# A nanobody against a VapC9 PIN-like domain

A glutamine on a strand, met by both polar and aliphatic binder side chains, marked the site on the target, the VapC9 PIN-like domain-containing protein of a Candidatus Bathyarchaeota archaeon. All structures and binding effects described here were computed, not measured.

Target sequence: MMTYKNSSKVERSGKVVVFDTNILLFMVRKPSDIFAELEEIVKEPFVPVVLDVTLMEISKLTKSKSIKLKLNALTVYDFIIKKLQVVNFNKKNLSVDEAIYQFAIENNCIVVTGDKKLRQMLKHKGIKVICIKNRHLKEC

Starting nanobody: QVQLVESGGGLVRTGGSLRLSCAASGSIVSINSVKWYRQAPGLQREWIATINFAGSAHYASSVEGRFTGSRENEETVYLYLNNLEPEDTAVYYCEVLMLKGVKLYWGQGTQVTVSS

Backbone model:
Amino acid sequence: MMTYKNSSKVERSGKVVVFDTNILLFMVRKPSDIFAELEEIVKEPFVPVVLDVTLMEISKLTKSKSIKLKLNALTVYDFIIKKLQVVNFNKKNLSVDEAIYQFAIENNCIVVTGDKKLRQMLKHKGIKVICIKNRHLKEC
Amino acid sequence: QVQLVESGGGLVRTGGSLRLSCAASGSIVSINSVKWYRQAPGLQREWIATINFAGSAHYASSVEGRFTGSRENEETVYLYLNNLEPEDTAVYYCEVLMLKGVKLYWGQGTQVTVSS
Repeated sequence: MMTYKNSSKVERSGKVVVFDTNILLFMVRKPSDIFAELEEIVKEPFVPVVLDVTLMEISKLTKSKSIKLKLNALTVYDFIIKKLQVVNFNKKNLSVDEAIYQFAIENNCIVVTGDKKLRQMLKHKGIKVICIKNRHLKEC
Repeated sequence: QVQLVESGGGLVRTGGSLRLSCAASGSIVSINSVKWYRQAPGLQREWIATINFAGSAHYASSVEGRFTGSRENEETVYLYLNNLEPEDTAVYYCEVLMLKGVKLYWGQGTQVTVSS
């Protein structure tokens, strides 16, 4: 996770990598080192982020009646707080997927998602997308 | 160019308190969120706190109930260290996400030393 060492006084110009809700839930269930895999694909310094609306979606799931989903969501929430950055995007009247789409276009991000519709929309705009294939992250 | 300064460290007795600050300066500065880490000699860097854009705070179990984070304004965040123990001896770092440009900055650290 340590791509930020020794940069105390200098702006870090890293690529922004945005995660959606479902990819985070999937990744928490897997024992692989997802940051190591992401580093191999991105090949440059990056800032891993989630949007405020994505965090709110995860927070809602921590109150699920499904014990398995609740525990997975609690694990994802902890992971976000410790390892990811939460960005206040604060756009009215957007769904979570629409917010991710808009944010990615505004910031020329890489998006990590398993959602086929979101992937197609992003690729149409030239945004790089990373997916899970065969239990590993792959550019798609 | 944005500069990030941690301060407020020092030498304190067991049971004492300190207030660490993480301050950003430069043109058009707005802190989105802050994470606090510490590193004791010979150990890996440990996450201890996150203060989000809305001021809500989350803590590692090792410091919960003793440390309190607060947001002063868009440029400054504090971490209050209470009931300090020798095991809290470490260099404390803030990691700051600036909203404009989604940029991440890391401070030089401030030493906290807790004597018996």

With each chain numbered sequentially, that glutamine was Gln85, contacted by Glu95, Leu97 and Leu104 of the binder's CDR3 loop. CDR1 hydrogen-bonded to the nearby target backbone, and CDR2 lay against the helix bearing Tyr77 and Ile81. Each variant was compared with its parent sequence, the best binder up to that point.

1. The binder bearing arginine in place of Lys35 was predicted to stick to the target far worse than the parent sequence. This CDR1 lysine had hydrogen-bonded to the backbone of target Ile81 and Leu84, whereas the variant could not be placed reliably. A compact ammonium group probably suited the carbonyls at the helix end better than a broad guanidinium.

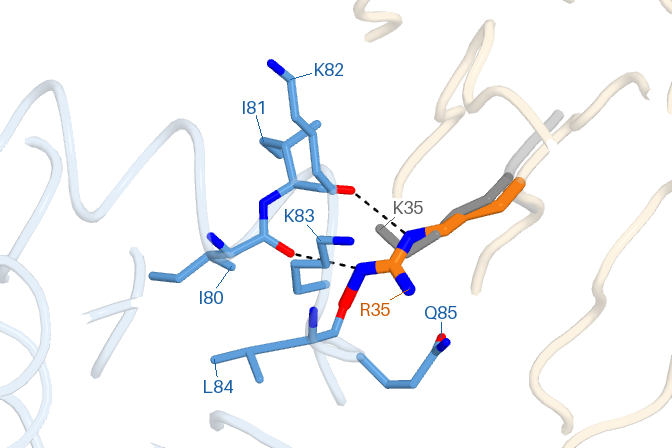
Arginine (orange) in place of Lys35 (gray), with target residues Ile80 to Gln85 in blue. The close-ups each come from a single predicted structure, whose polar contacts are dashed; the text follows the consensus of the predictions, so the two can differ.

2. With glutamate in place of Ser56, predicted binding strength was higher than for the parent sequence. The CDR2 serine had made no lasting contact, and the glutamate only grazed target Tyr77, too little to explain the gain. The edit was kept.

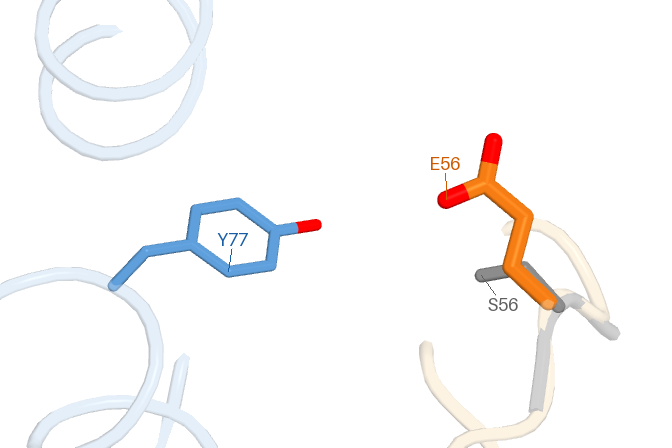
Glutamate in place of Ser56, with target Tyr77.

3. All told, the variant with lysine in place of Asn32 was modelled as binding far more weakly. The CDR1 asparagine had hydrogen-bonded to the backbone of target Val86 and Asn88, while the lysine found no stable partner. A short amide can both donate and accept hydrogen bonds, which likely matched this exposed backbone as a long, flexible amine could not.

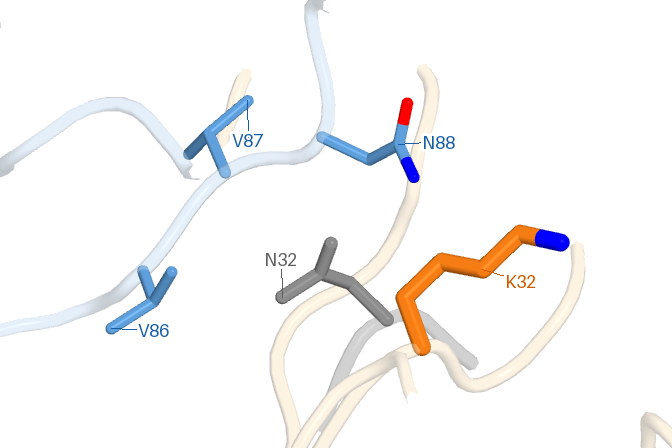
Lysine in place of Asn32, with target Val86, Val87 and Asn88.

4. The binder bearing glycine in place of Ile28 and tyrosine in place of Phe53 was predicted to hold the target better than the parent sequence. Position 28, in CDR1, had no persistent contact in either form. In CDR2, tyrosine rested against target Asp52, Val86 and Asn88 just as phenylalanine had. The contacts did not explain the gain, and neither edit could be credited alone. Both were carried forward.

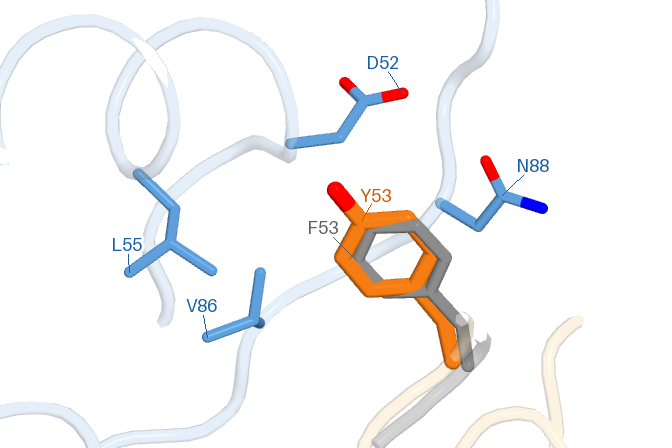
Tyrosine in place of Phe53, with target Asp52, Leu55, Val86 and Asn88.

5. With aspartate in place of Leu104, computed binding strength was far lower than for the parent sequence. This CDR3 position kept its backbone hydrogen bond to target Arg12, met Val47, and exchanged packing against Gln85 for a hydrogen bond. Binder Ser33 also bonded to that glutamine. The new bonds apparently did not repay the cost of partly burying a charge.

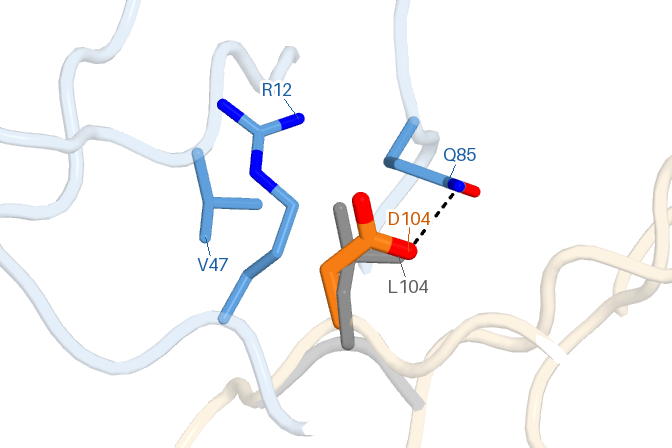
Aspartate in place of Leu104, with target Arg12, Val47 and Gln85.

6. Overall, the variant with lysine in place of Tyr53 was expected to bind much more weakly. The ring had lain against target Asp52, Val86 and Asn88, but lysine merely brushed Asn88 and formed no salt bridge with Asp52. Binder Asn32 also lost its hydrogen bond to the Asn88 backbone, suggesting that the ring had helped to seat CDR1.

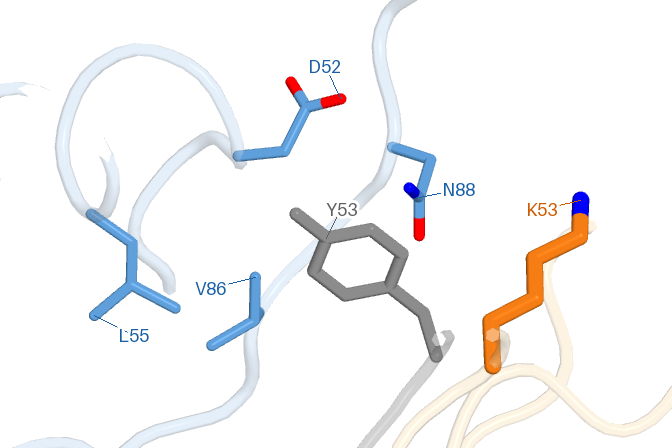
Lysine in place of Tyr53, with target Asp52, Val86 and Asn88.

7. The binder bearing glycine in place of Asn52 and isoleucine in place of Tyr53 was predicted to stick far worse than the parent sequence. Glycine gave up a faint contact with target Leu55, and isoleucine reached Asn88 but not Asp52 or Val86. Loss of the ring or a looser CDR2 could have been responsible, but the paired edits left this open.

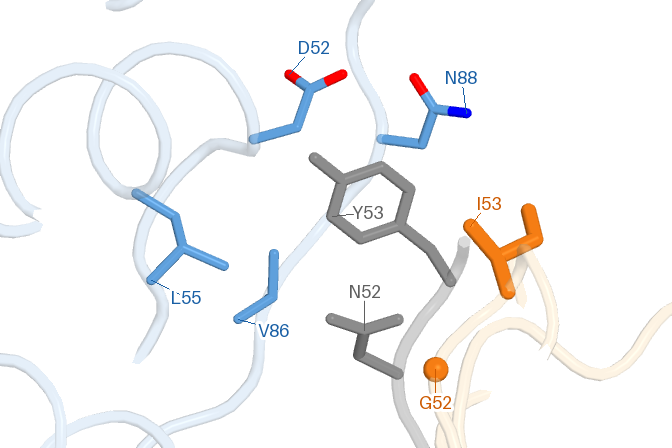
Glycine in place of Asn52 and isoleucine in place of Tyr53, with target Asp52, Leu55, Val86 and Asn88.

8. With tryptophan in place of Leu104, modelled binding strength fell far below that of the parent sequence. The backbone bond to target Arg12 survived, but the indole lay against Phe46 and Val47 instead of Gln85. The binder shifted, its His58 leaving target Tyr77 while its Val5 and Ser33 gained contacts. The ring was probably too bulky for the leucine's place.

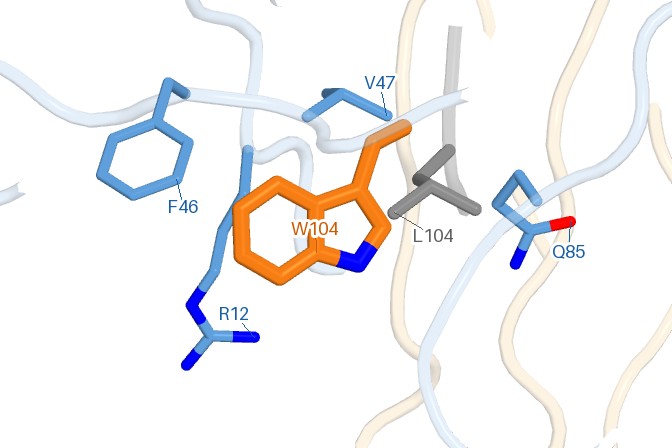
Tryptophan in place of Leu104, with target Arg12, Phe46, Val47 and Gln85.

9. All told, the variant with leucine in place of Asn52 was predicted to bind more strongly. Where asparagine had scarcely reached target Leu55, leucine nestled against Ile81 and Val86, plausibly burying their nonpolar surface. The binder shifted, so that its Glu56 hydrogen-bonded to target Tyr77 and its Val5 met target Ser7, while its Tyr53 left target Asp52 and Val86. This variant became the parent sequence.

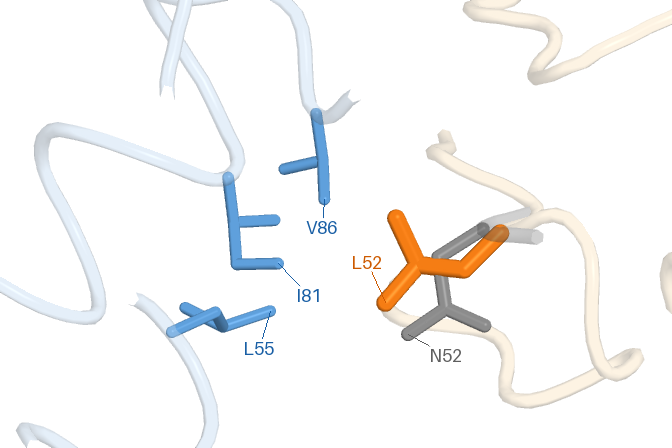
Leucine in place of Asn52, with target Leu55, Ile81 and Val86.

10. The binder bearing alanine in place of both Val102 and Leu104 was expected to hold the target less well than the parent sequence. Position 102 kept target Val16 but lost Phe103, and position 104 exchanged Arg12 and Gln85 for Val47. The binder moved, losing hydrogen bonds to the target backbone and gaining others through its Ser33. Reduced nonpolar bulk in CDR3 was a likely cause, though neither edit was isolated.

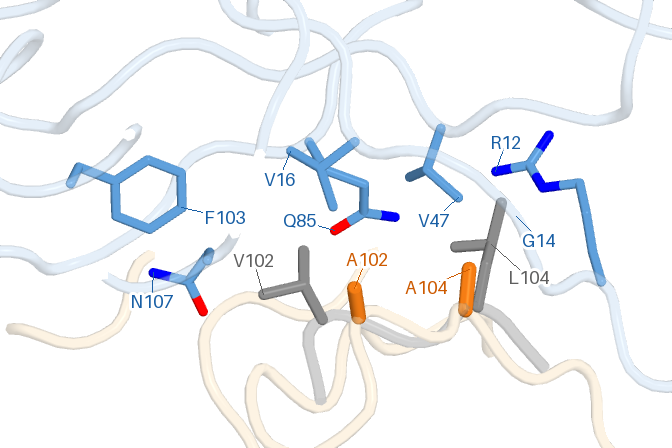
Alanine in place of Val102 and Leu104, with target Arg12, Val16, Val47, Gln85 and Phe103.

11. With proline in place of Leu97, predicted binding strength was lower than for the parent sequence. The CDR3 leucine had pressed against target Gln85, whereas proline only skimmed Gln85 and Val86. Despite new contacts elsewhere, binder Asn32 lost its bond to the Val86 backbone. Proline's short reach and rigid backbone may both have contributed.

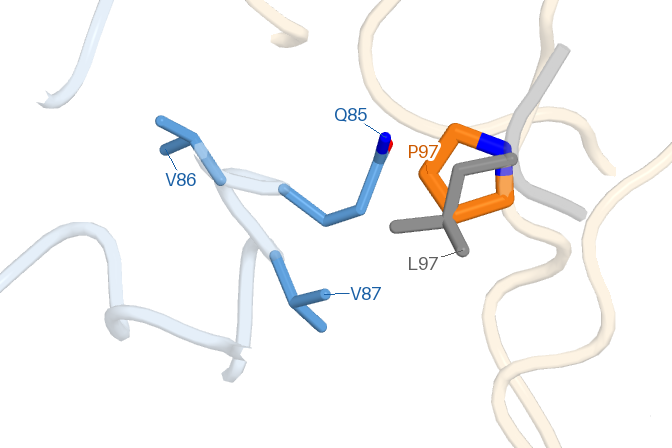
Proline in place of Leu97, with target Gln85, Val86 and Val87.

12. On balance, the variant with serine in place of Glu56 was computed to bind about as well as the parent sequence. This reversal removed the hydrogen bond to target Tyr77 and shifted the binder. Glutamate's earlier advantage therefore seemed to depend on the surrounding sequence, which had since changed. Glu56 was retained.

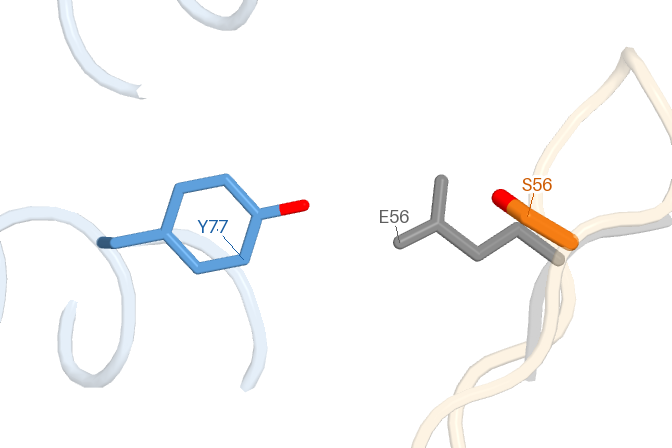
Serine in place of Glu56, with target Tyr77.

13. The binder bearing isoleucine in place of Val102 was predicted to stick roughly as well as the parent sequence. Isoleucine kept target Val16 and Phe103 and added Val87, but binder Leu4 and Leu99 lost contacts. This nonpolar patch appeared to tolerate extra bulk without rewarding it, and valine stayed.

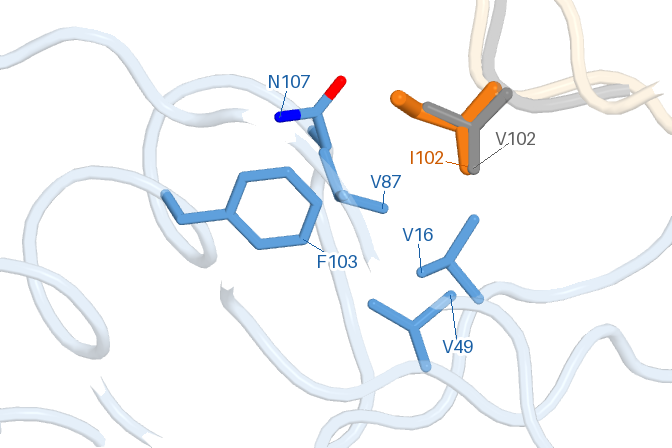
Isoleucine in place of Val102, with target Val16, Val87 and Phe103.

14. With methionine in place of Lys35, modelled binding strength was lower than for the parent sequence. Methionine leaned on target Lys82 but could not replace the hydrogen bonds to the Ile81 and Leu84 backbone. Together with the arginine result, this suggested a need for both a donor group and a slender shape.

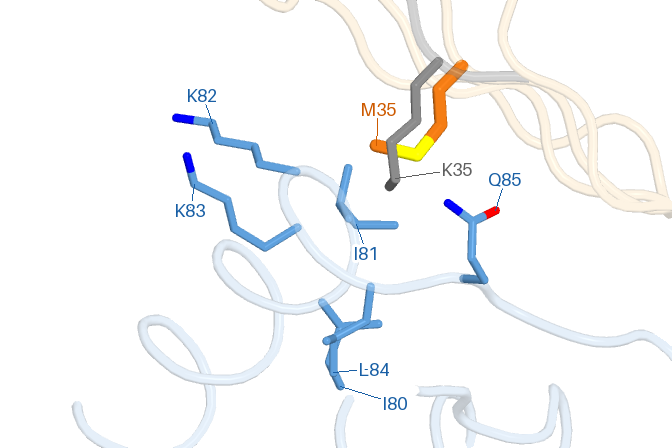
Methionine in place of Lys35, with target Ile81, Lys82 and Leu84.

15. All told, the variant with leucine in place of Thr50 was expected to bind more weakly. The CDR2 threonine had both touched target Ile81 and hydrogen-bonded to its backbone. Leucine met target Val86 instead, the binder shifted, and its Asn32 lost the bond to the Val86 backbone. Added nonpolar bulk apparently did not make up for the hydroxyl.

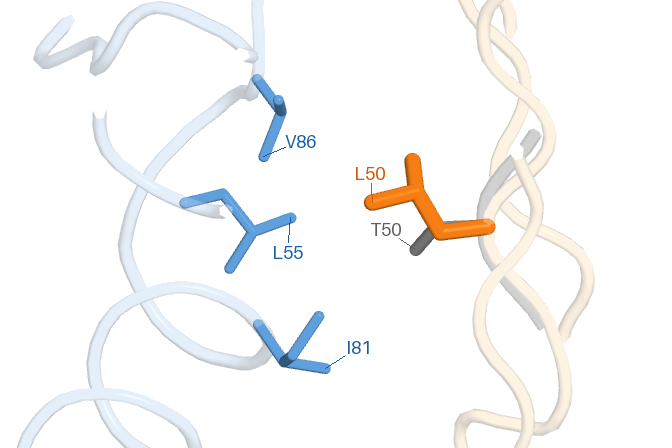
Leucine in place of Thr50, with the old binder laid onto the new pose beside target Leu55, Ile81 and Val86.

The best design was variant 9, predicted to bind far better than the starting nanobody, with a confidently modelled interface. It carried glycine in place of Ile28, leucine in place of Asn52, tyrosine in place of Phe53 and glutamate in place of Ser56.

Final sequence: QVQLVESGGGLVRTGGSLRLSCAASGSGVSINSVKWYRQAPGLQREWIATILYAGEAHYASSVEGRFTGSRENEETVYLYLNNLEPEDTAVYYCEVLMLKGVKLYWGQGTQVTVSS

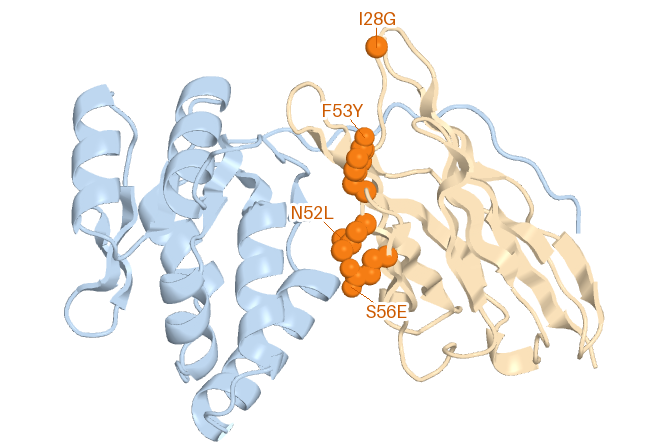
The final complex, with the target pale blue, the binder pale orange and the side chains that differ from the start as orange spheres.

The predictions favored a binder that met the target backbone between Ile81 and Asn88 with closely fitted polar groups: an amide at binder position 32, a lysine at 35 and a small hydroxyl-bearing side chain at 50. Around these they favored moderate aliphatic bulk, with Leu52 against target Ile81 and Val86, Leu97 and Leu104 against target Gln85, and valine or isoleucine at 102 against target Val16 and Phe103. An aromatic ring was preferred at binder position 53, while glutamate at 56 was dispensable in the final sequence.

They disfavored replacing the backbone-binding side chains with larger or nonpolar ones, placing lysine at 53 or proline at 97, putting a negative charge or a large ring at 104, and trimming 102 and 104 together.